Side-chain requirements of a nanobody interface with a winged helix-turn-helix protein

The target is a winged helix-turn-helix domain-containing protein from Bacillaceae, and the sequence used here may be a single domain of it. Its modelled binding site takes in a strand near the start of the chain, a helical face and neighbouring loops.

Target sequence: MLVNETSTIPLSRIQFRLLHCLAVHNGRPVSKANLIKYAWGEEGFATKNALYVYINRLRQLVEKDVKRPKHILCLRKEGYILYPKH

Starting nanobody: EVQLVESGGGTVQPGGSLRLSCEVSGTLDIILWMGWDRQAPGKQRELVATIGRGGGTYYADSVKGRFAISRDKDKNTVYLEMNNLKPEDTAVYYCDVLILQPDEGTLTRSWGQGTQVTVSS

In silico complex, binder last:
Amino acid sequence: MLVNETSTIPLSRIQFRLLHCLAVHNGRPVSKANLIKYAWGEEGFATKNALYVYINRLRQLVEKDVKRPKHILCLRKEGYILYPKH
Amino acid sequence: EVQLVESGGGTVQPGGSLRLSCEVSGTLDIILWMGWDRQAPGKQRELVATIGRGGGTYYADSVKGRFAISRDKDKNTVYLEMNNLKPEDTAVYYCDVLILQPDEGTLTRSWGQGTQVTVSS
């Protein structure tokens, strides 16, 4: 039998832009300023706190344990990174 | 359409080894992580191991040092090497995957049908 169980969730425009930006950087950090620029655009008004809220929402979709994130990490002075090597 | 094909389960004595495989196929998308969950009779499904797009690996405390997860990026295949198996490792093991689908703007999680691992004396 080849039938899979599947769950699909549409992403908001901001959620998609943040996650896609992190994913295409393939394990390299993206600065908070660059993430804000990519997700909200140059005319978009967003604070670092707004970014933090959205990152936590993404963790709820991506991480198996949101209290101990392993896949979306914040690196001091470098920004956020998706799936760093251990 | 994402398809998962699991193999490698079976029956083994305590202290034995098994290697699980899961081949993921479908349209060109971004695989964010691949992994294994398990469910023993009468228990809740639990995380066993995951491997992320950037290569990071994560293990449940109960399997650290005994299990190793790896992937073959060219074939989108994830492996679980299980060593020093114990009766408490008896469970159905499920492959799962998280995929970002850029054209749809969606995040998709898929699970396999599971493969039985039985550790008995």

Both chains are numbered sequentially, without an antibody numbering scheme. All structures and binding changes are computed by structure prediction rather than measured. The binder's CDR3 pairs its backbone with the target's strand, which runs from Glu5 to Pro10, and lays leucines against the helical face, which includes Phe16, Leu19, His20, Leu61 and Val62. CDR1 and CDR2 lie toward the target's Tyr83. Each mutant is compared with the reference, the best design up to that point.

For binding to the target, G52V/S110A is predicted to be detrimental. In the binder's CDR2, Val52 packs against the target's Tyr83, which glycine only grazes. In CDR3, Ser110 hydrogen-bonds to the target's Thr6, whereas alanine has no hydroxyl and merely brushes Glu5 and Thr6. The lost bond is a plausible cause, although the edits are not separated.

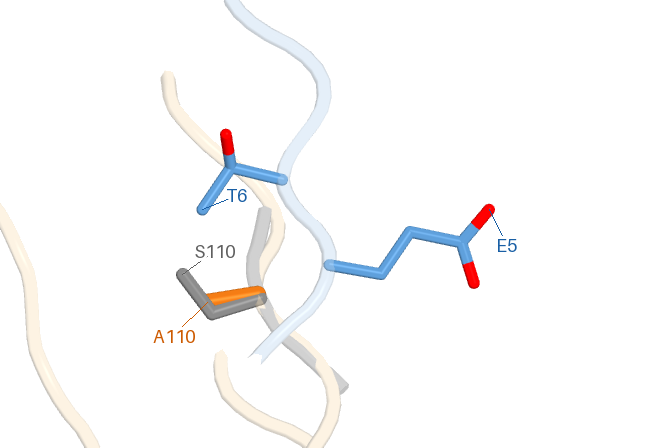
S110A beside the target's Glu5 and Thr6, with the old side chain in gray, the new one in orange and target residues in blue. These views use one predicted model apiece and draw its polar contacts as dashes; only those that persist from model to model count as bonds in the text.

The L100W variant is predicted to bind much less strongly. The binder's Leu100, in CDR3, rests against the target's Phe16, Leu19 and His20, and with tryptophan the complex cannot be modelled reliably. The large, rigid indole may be a poor fit for a surface that accommodates leucine.

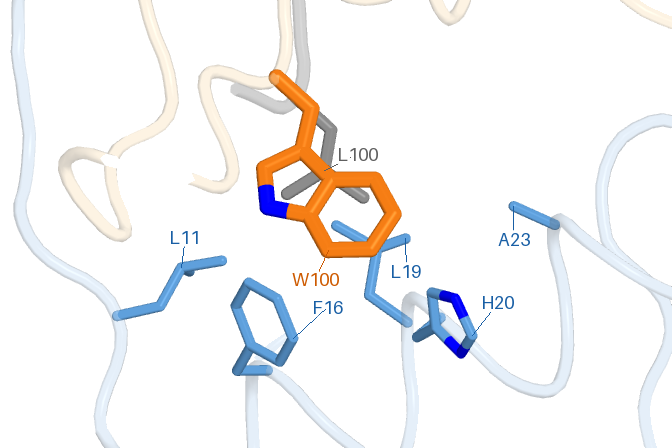
L100W with the target's Leu11, Phe16, Leu19, His20 and Ala23.

I30V/L100Q is expected to weaken binding severely. The binder's Ile30, in CDR1, has only marginal contact with the target's His20 and Ala23, so the more obvious liability is a polar amide replacing Leu100 on a largely hydrophobic patch. No dependable pose emerges to support that inference, and the valine may also contribute.

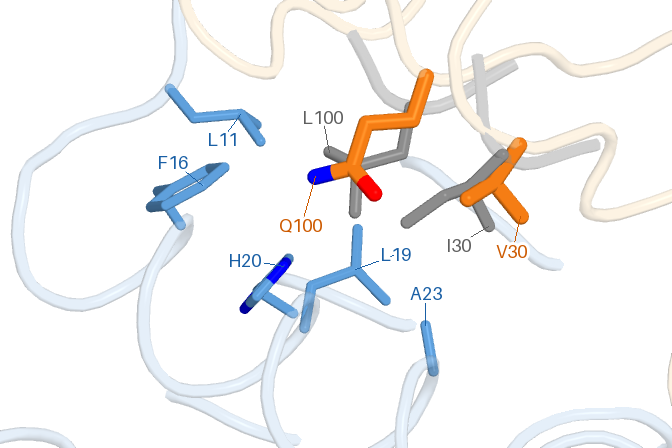
I30V/L100Q laid onto the reference pose, near the target's Phe16, Leu19, His20 and Ala23.

Predicted binding by the I30L/L98F variant trails that of the reference by a wide margin, and its placement is uncertain. In the reference, Leu98 of CDR3 sits against the target's Val62. An aromatic ring could crowd that contact, although it arrives together with a reshaped side chain at binder position 30.

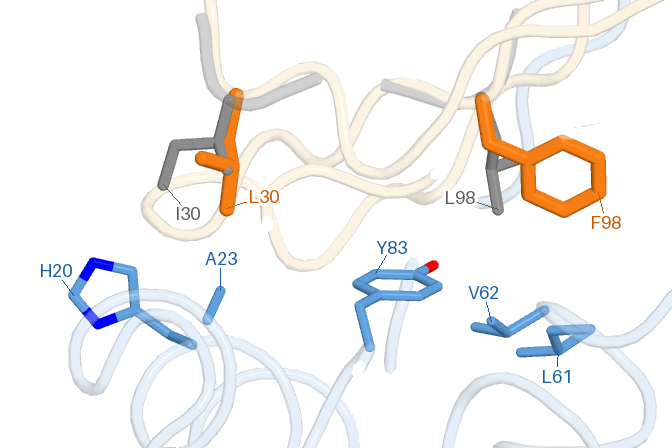
I30L/L98F laid onto the reference pose, near the target's His20, Ala23, Leu61, Val62 and Tyr83.

After G54I/L107M, the modelled binder holds the target more loosely than the reference does. Ile54 in CDR2 packs against the target's Asn26 and Tyr83, where glycine lies only lightly against Tyr83 and Lys85. Met107 in CDR3 keeps leucine's backbone hydrogen bond to the target's Ile9 and its contacts with Leu11 and Leu61, and also reaches Leu19 and Val62. Broader contact therefore does not guarantee a better prediction, and either edit could carry the cost.

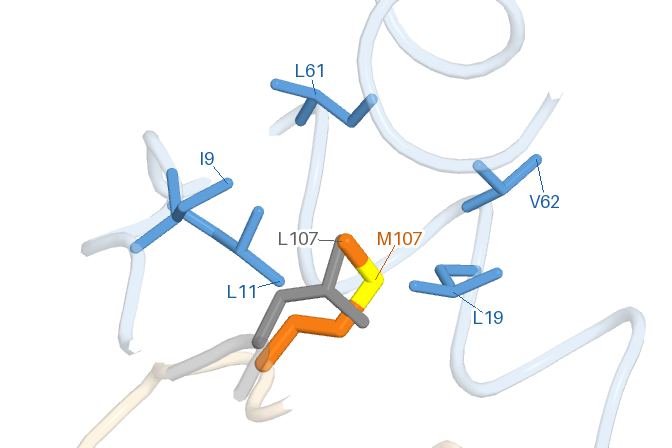
L107M among the target's Ile9, Leu11, Leu19, Leu61 and Val62.

L107D is predicted to be highly detrimental to binding, and it yields no credible complex. The binder's Leu107 joins the strand pairing to the hydrophobic contact with the target's Leu11 and Leu61. Aspartate would put a carboxylate among those nonpolar side chains, presumably losing its hydration with little in return.

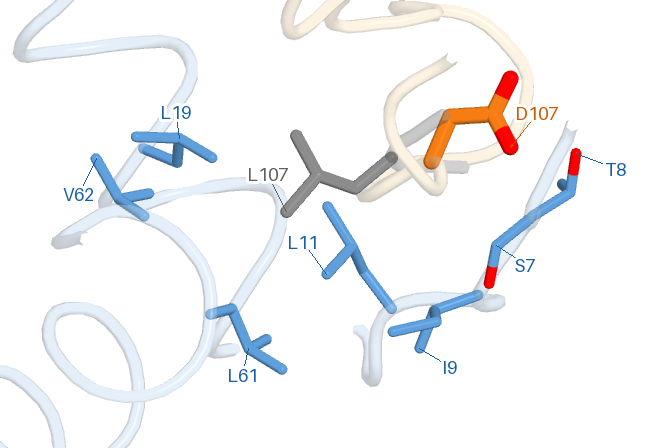
L107D laid onto the reference pose, near the target's Ile9, Leu11, Leu19, Leu61 and Val62.

The I30L variant is predicted to bind less strongly. Leucine retains the binder's faint contact with the target's His20 but not with Ala23, a small difference that hardly explains the result. The decline is milder than for I30L/L98F, which suggests that Phe98 adds a penalty of its own in that mutant.

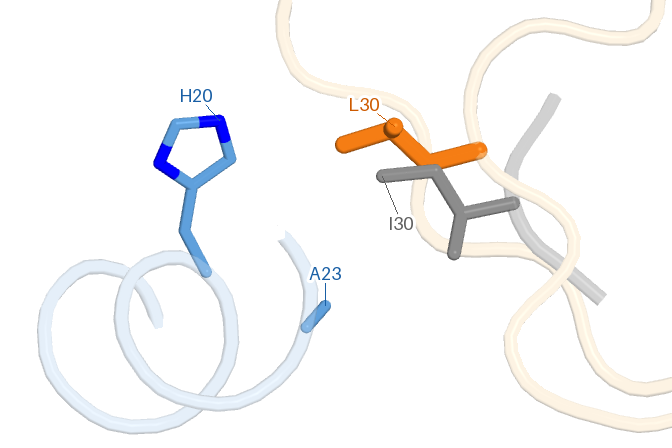
I30L beside the target's His20 and Ala23.

G105R is predicted to improve binding. This CDR3 position keeps its backbone hydrogen bond to the target's Leu11, and the new side chain packs against Phe16. Arginine's long aliphatic stem and flat guanidinium group both suit an aromatic neighbour, and this packing apparently outweighs the like charge of the target's nearby Arg13. The mutant becomes the reference, and Arg105 is carried forward.

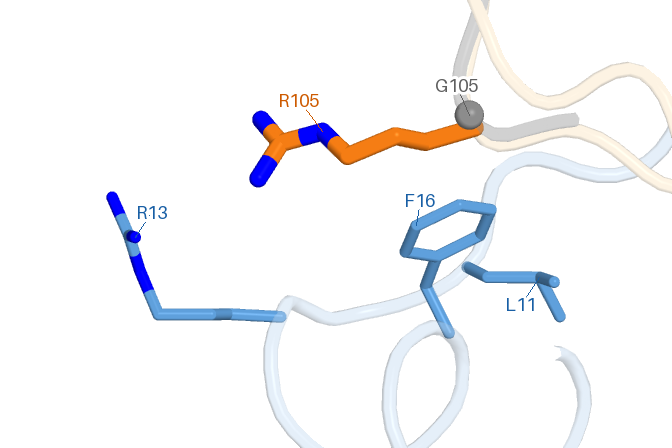
G105R with the target's Leu11, Arg13 and Phe16.

Computed binding by the G54E variant falls short of that of the reference. In the current reference, the binder's Gly54 forms a backbone hydrogen bond with the target's Tyr83. Glutamate instead packs against Asn26 and Lys85, without a salt bridge to the lysine, while the binder's Arg53 loses its hydrogen bond to the backbone of Ala23. A side chain here may disturb how the CDR2 turn sits on the target.

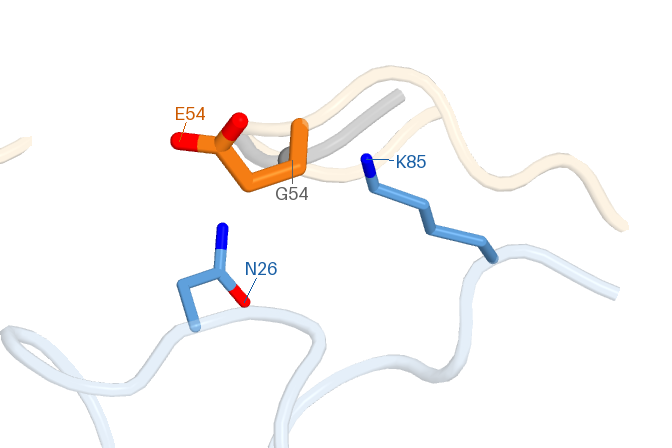
G54E near the target's Asn26 and Lys85, with the old binder laid onto the new pose.

After W33R/T108I, the binder is expected to grip the target more tightly than the reference does. Trp33 in CDR1 hydrogen-bonds to the backbone of the target's Val62 and packs against Lys64 and Tyr83, whereas Arg33 concentrates on Tyr83, both packing and hydrogen-bonding there. In CDR3, Ile108 trades threonine's hydrogen bond to the target's Thr8 for packing, and keeps the branched shape that suits a strand.

The surrounding interface also shifts. The binder's Tyr58 gains contact with His71, Leu107 with Ile9, and Arg109 hydrogen-bonds to the backbone of Leu61. The target's Lys64 loses its salt bridges to the binder's Asp37 and Asp96 and its contact with Leu47, so these seem dispensable in this arrangement. Neither edit can be credited alone, and both join Arg105 in the new reference.

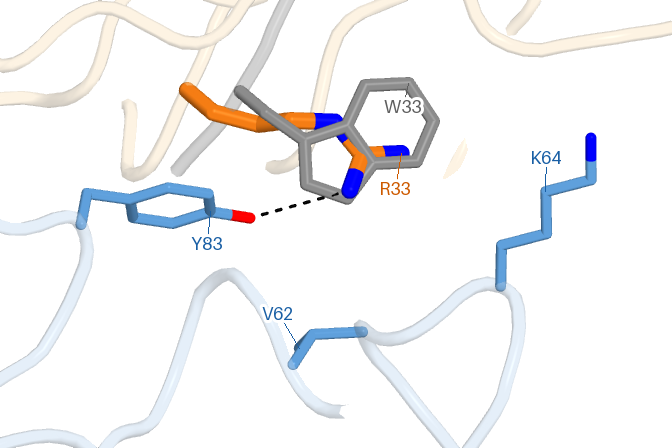
W33R with the target's Val62, Lys64 and Tyr83.

For binding, the CDR2 pair T50I/G56S is computed to be unfavourable. Ile50, like threonine, only skims the target's His71, while Ser56 adds a hydrogen bond to the backbone of Pro84. The binder's Arg33, Leu47 and Pro102 also gain contacts, with Val62, Lys64 and His20 respectively. These gains leave the decline unexplained.

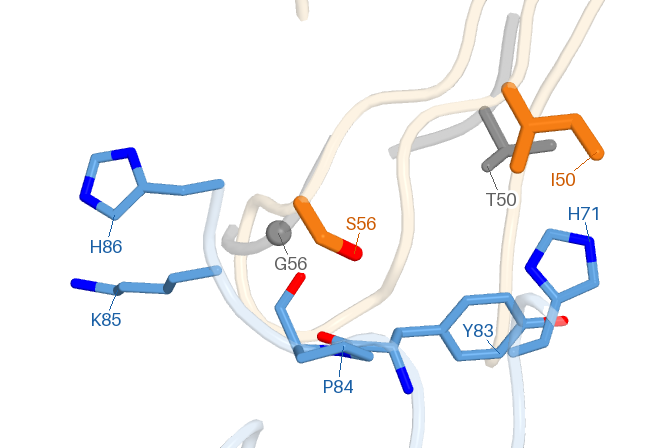
T50I/G56S near the target's His71, Tyr83, Pro84 and Lys85.

The L32N/G54K variant is expected to bind far less strongly, and no reliable pose is found. Asparagine replaces the CDR1 leucine that packs against the target's Leu19, while lysine puts a long, charged side chain where the binder's glycine lies close to Asn26 and Lys85. Lost hydrophobic contact and a disturbed CDR2 turn are both possible causes.

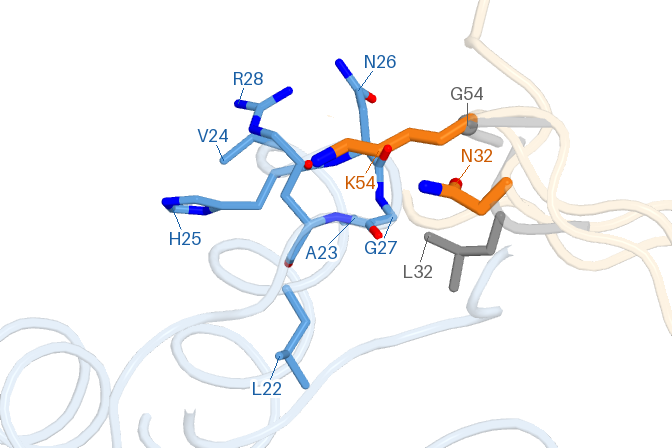
L32N/G54K laid onto the reference pose, near the target's Ala23, His25, Asn26 and Arg28.

R33D/L100V weakens predicted binding. Despite the charge reversal, the binder's Asp33 still packs against and hydrogen-bonds to the target's Tyr83. The shorter Val100 keeps Phe16 and Leu19 but no longer reaches His20. The contacts gained by the binder's Tyr58, Leu107 and Arg109 with W33R/T108I disappear, while its Arg45 forms a salt bridge with Glu5 and its Trp111 packs against Thr6 and Ser7. The binder seems to settle differently, and either edit may be responsible.

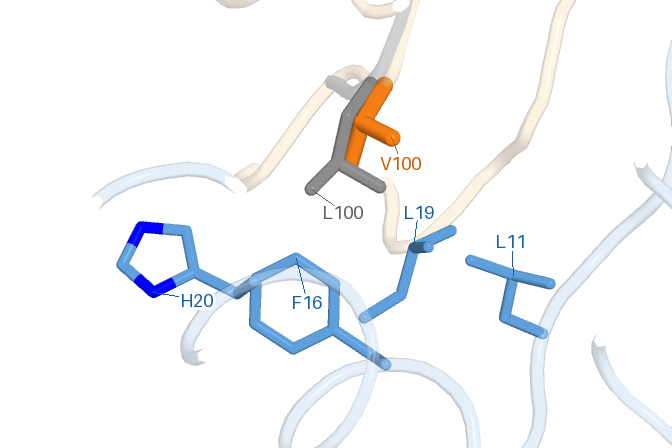
L100V with the target's Leu11, Phe16, Leu19 and His20.

Modelled binding by the L107R variant lags far behind that of the reference, with no trustworthy pose. The binder's Leu107 now packs against the target's Ile9, Leu11 and Leu61. Since aspartate is similarly damaging, this hydrophobic site appears to reject charge of either sign. The uncharged methionine, by comparison, retains a defined pose.

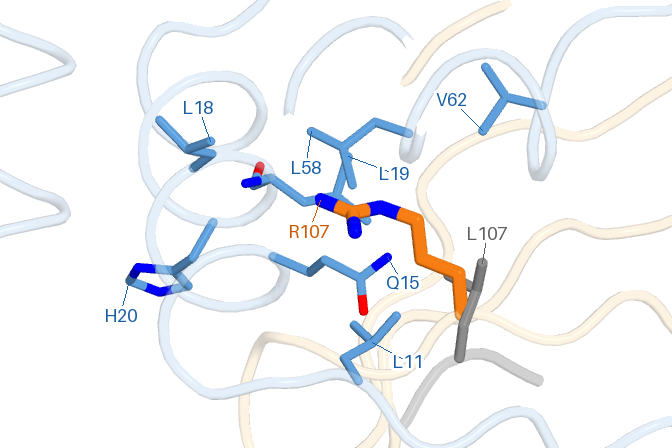
L107R laid onto the reference pose, near the target's Leu11, Gln15, Leu18, Leu19, Leu58 and Val62.

After G54S, the binder is predicted to hold the target less firmly than the reference does. Serine packs against the target's Asn26 and hydrogen-bonds to the backbone of Tyr83, and the binder's Arg33 and Thr50 gain contacts with Val62 and His71. However, the binder's Arg53 loses its hydrogen bond to Asn26. Glutamate at position 54 also costs Arg53 a bond, suggesting that even a small side chain interferes with a turn that glycine accommodates.

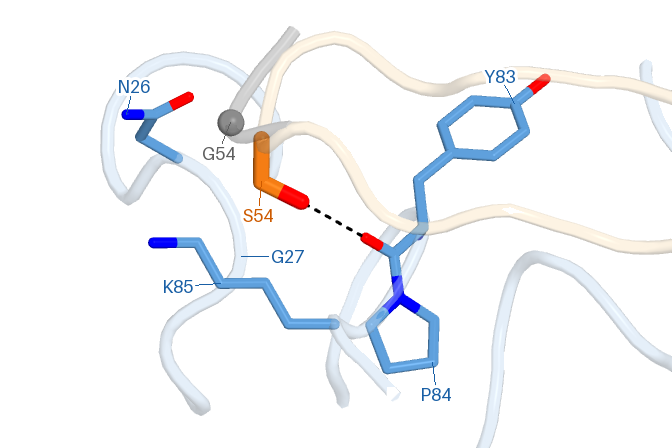
G54S with the target's Asn26, Gly27, Tyr83, Pro84 and Lys85.

For binding to the target, T106S is predicted to be roughly neutral. Thr106 of CDR3 packs along the target's Thr8, Ile9 and Pro10, which serine touches only lightly. The binder's Leu107 loses its packing against Ile9, while Thr50 gains contact with His71. Threonine's methyl group seems to matter little, and the reference is retained.

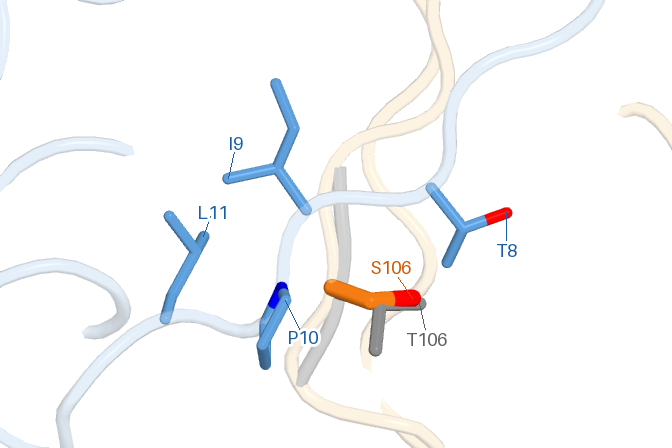
T106S along the target's Thr8, Ile9, Pro10 and Leu11.

The L100Y/P102K variant is predicted to bind much more weakly. The binder's Tyr100 keeps leucine's partners, reaches the target's Leu11 and hydrogen-bonds to His20, while Lys102 packs against His20 in place of proline's contact with Phe16. The binder's Arg33 exchanges its hydrogen bond to Tyr83 for one to the Val62 backbone, and Tyr58 and Leu107 lose their packing against His71 and Ile9. Added bulk and the loss of proline's rigidity could each reshape CDR3, but the contacts alone do not account for so large a decline.

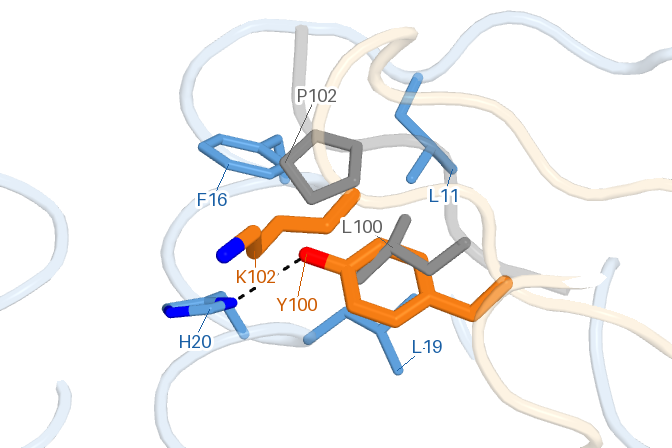
L100Y/P102K with the target's Leu11, Phe16, Leu19 and His20.

The best design overall is W33R/G105R/T108I. It is predicted to bind far better than the starting nanobody, although its modelled interface is only moderately confident.

Final nanobody: EVQLVESGGGTVQPGGSLRLSCEVSGTLDIILRMGWDRQAPGKQRELVATIGRGGGTYYADSVKGRFAISRDKDKNTVYLEMNNLKPEDTAVYYCDVLILQPDERTLIRSWGQGTQVTVSS

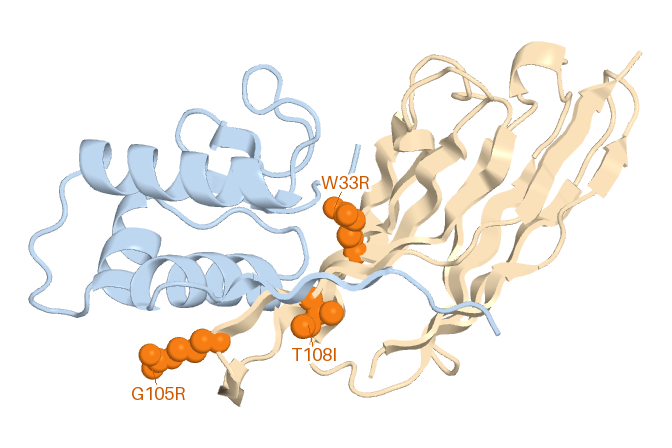
The final complex, with the target in pale blue, the binder in pale orange and the side chains that differ from the start as orange spheres.

For this target, the predictions favour a CDR3 that pairs its backbone with the target's Glu5, Ser7, Ile9 and Leu11 and presents medium-sized aliphatic side chains to the helical face. Leucine is the preferred residue at binder position 107, against Ile9, Leu11 and Leu61, and at position 100, against Phe16, Leu19 and His20. Leu98 against Val62, Leu32 against Leu19, Pro102 against Phe16 and the Ser110 hydroxyl at Thr6 also appear worth keeping, though the evidence for them comes from combined edits.

Around this core, the predictions favour arginine at binder position 105, packed against the target's Phe16, and the pairing of Arg33 at Tyr83 with Ile108 at Thr8. Position 106 tolerates serine or threonine, while positions 30 and 54 fare best as isoleucine and glycine. The predictions argue against charge at position 107, tryptophan at position 100 and any of the tested side chains at position 54, and more tentatively against polar or aromatic replacements for the other interface leucines.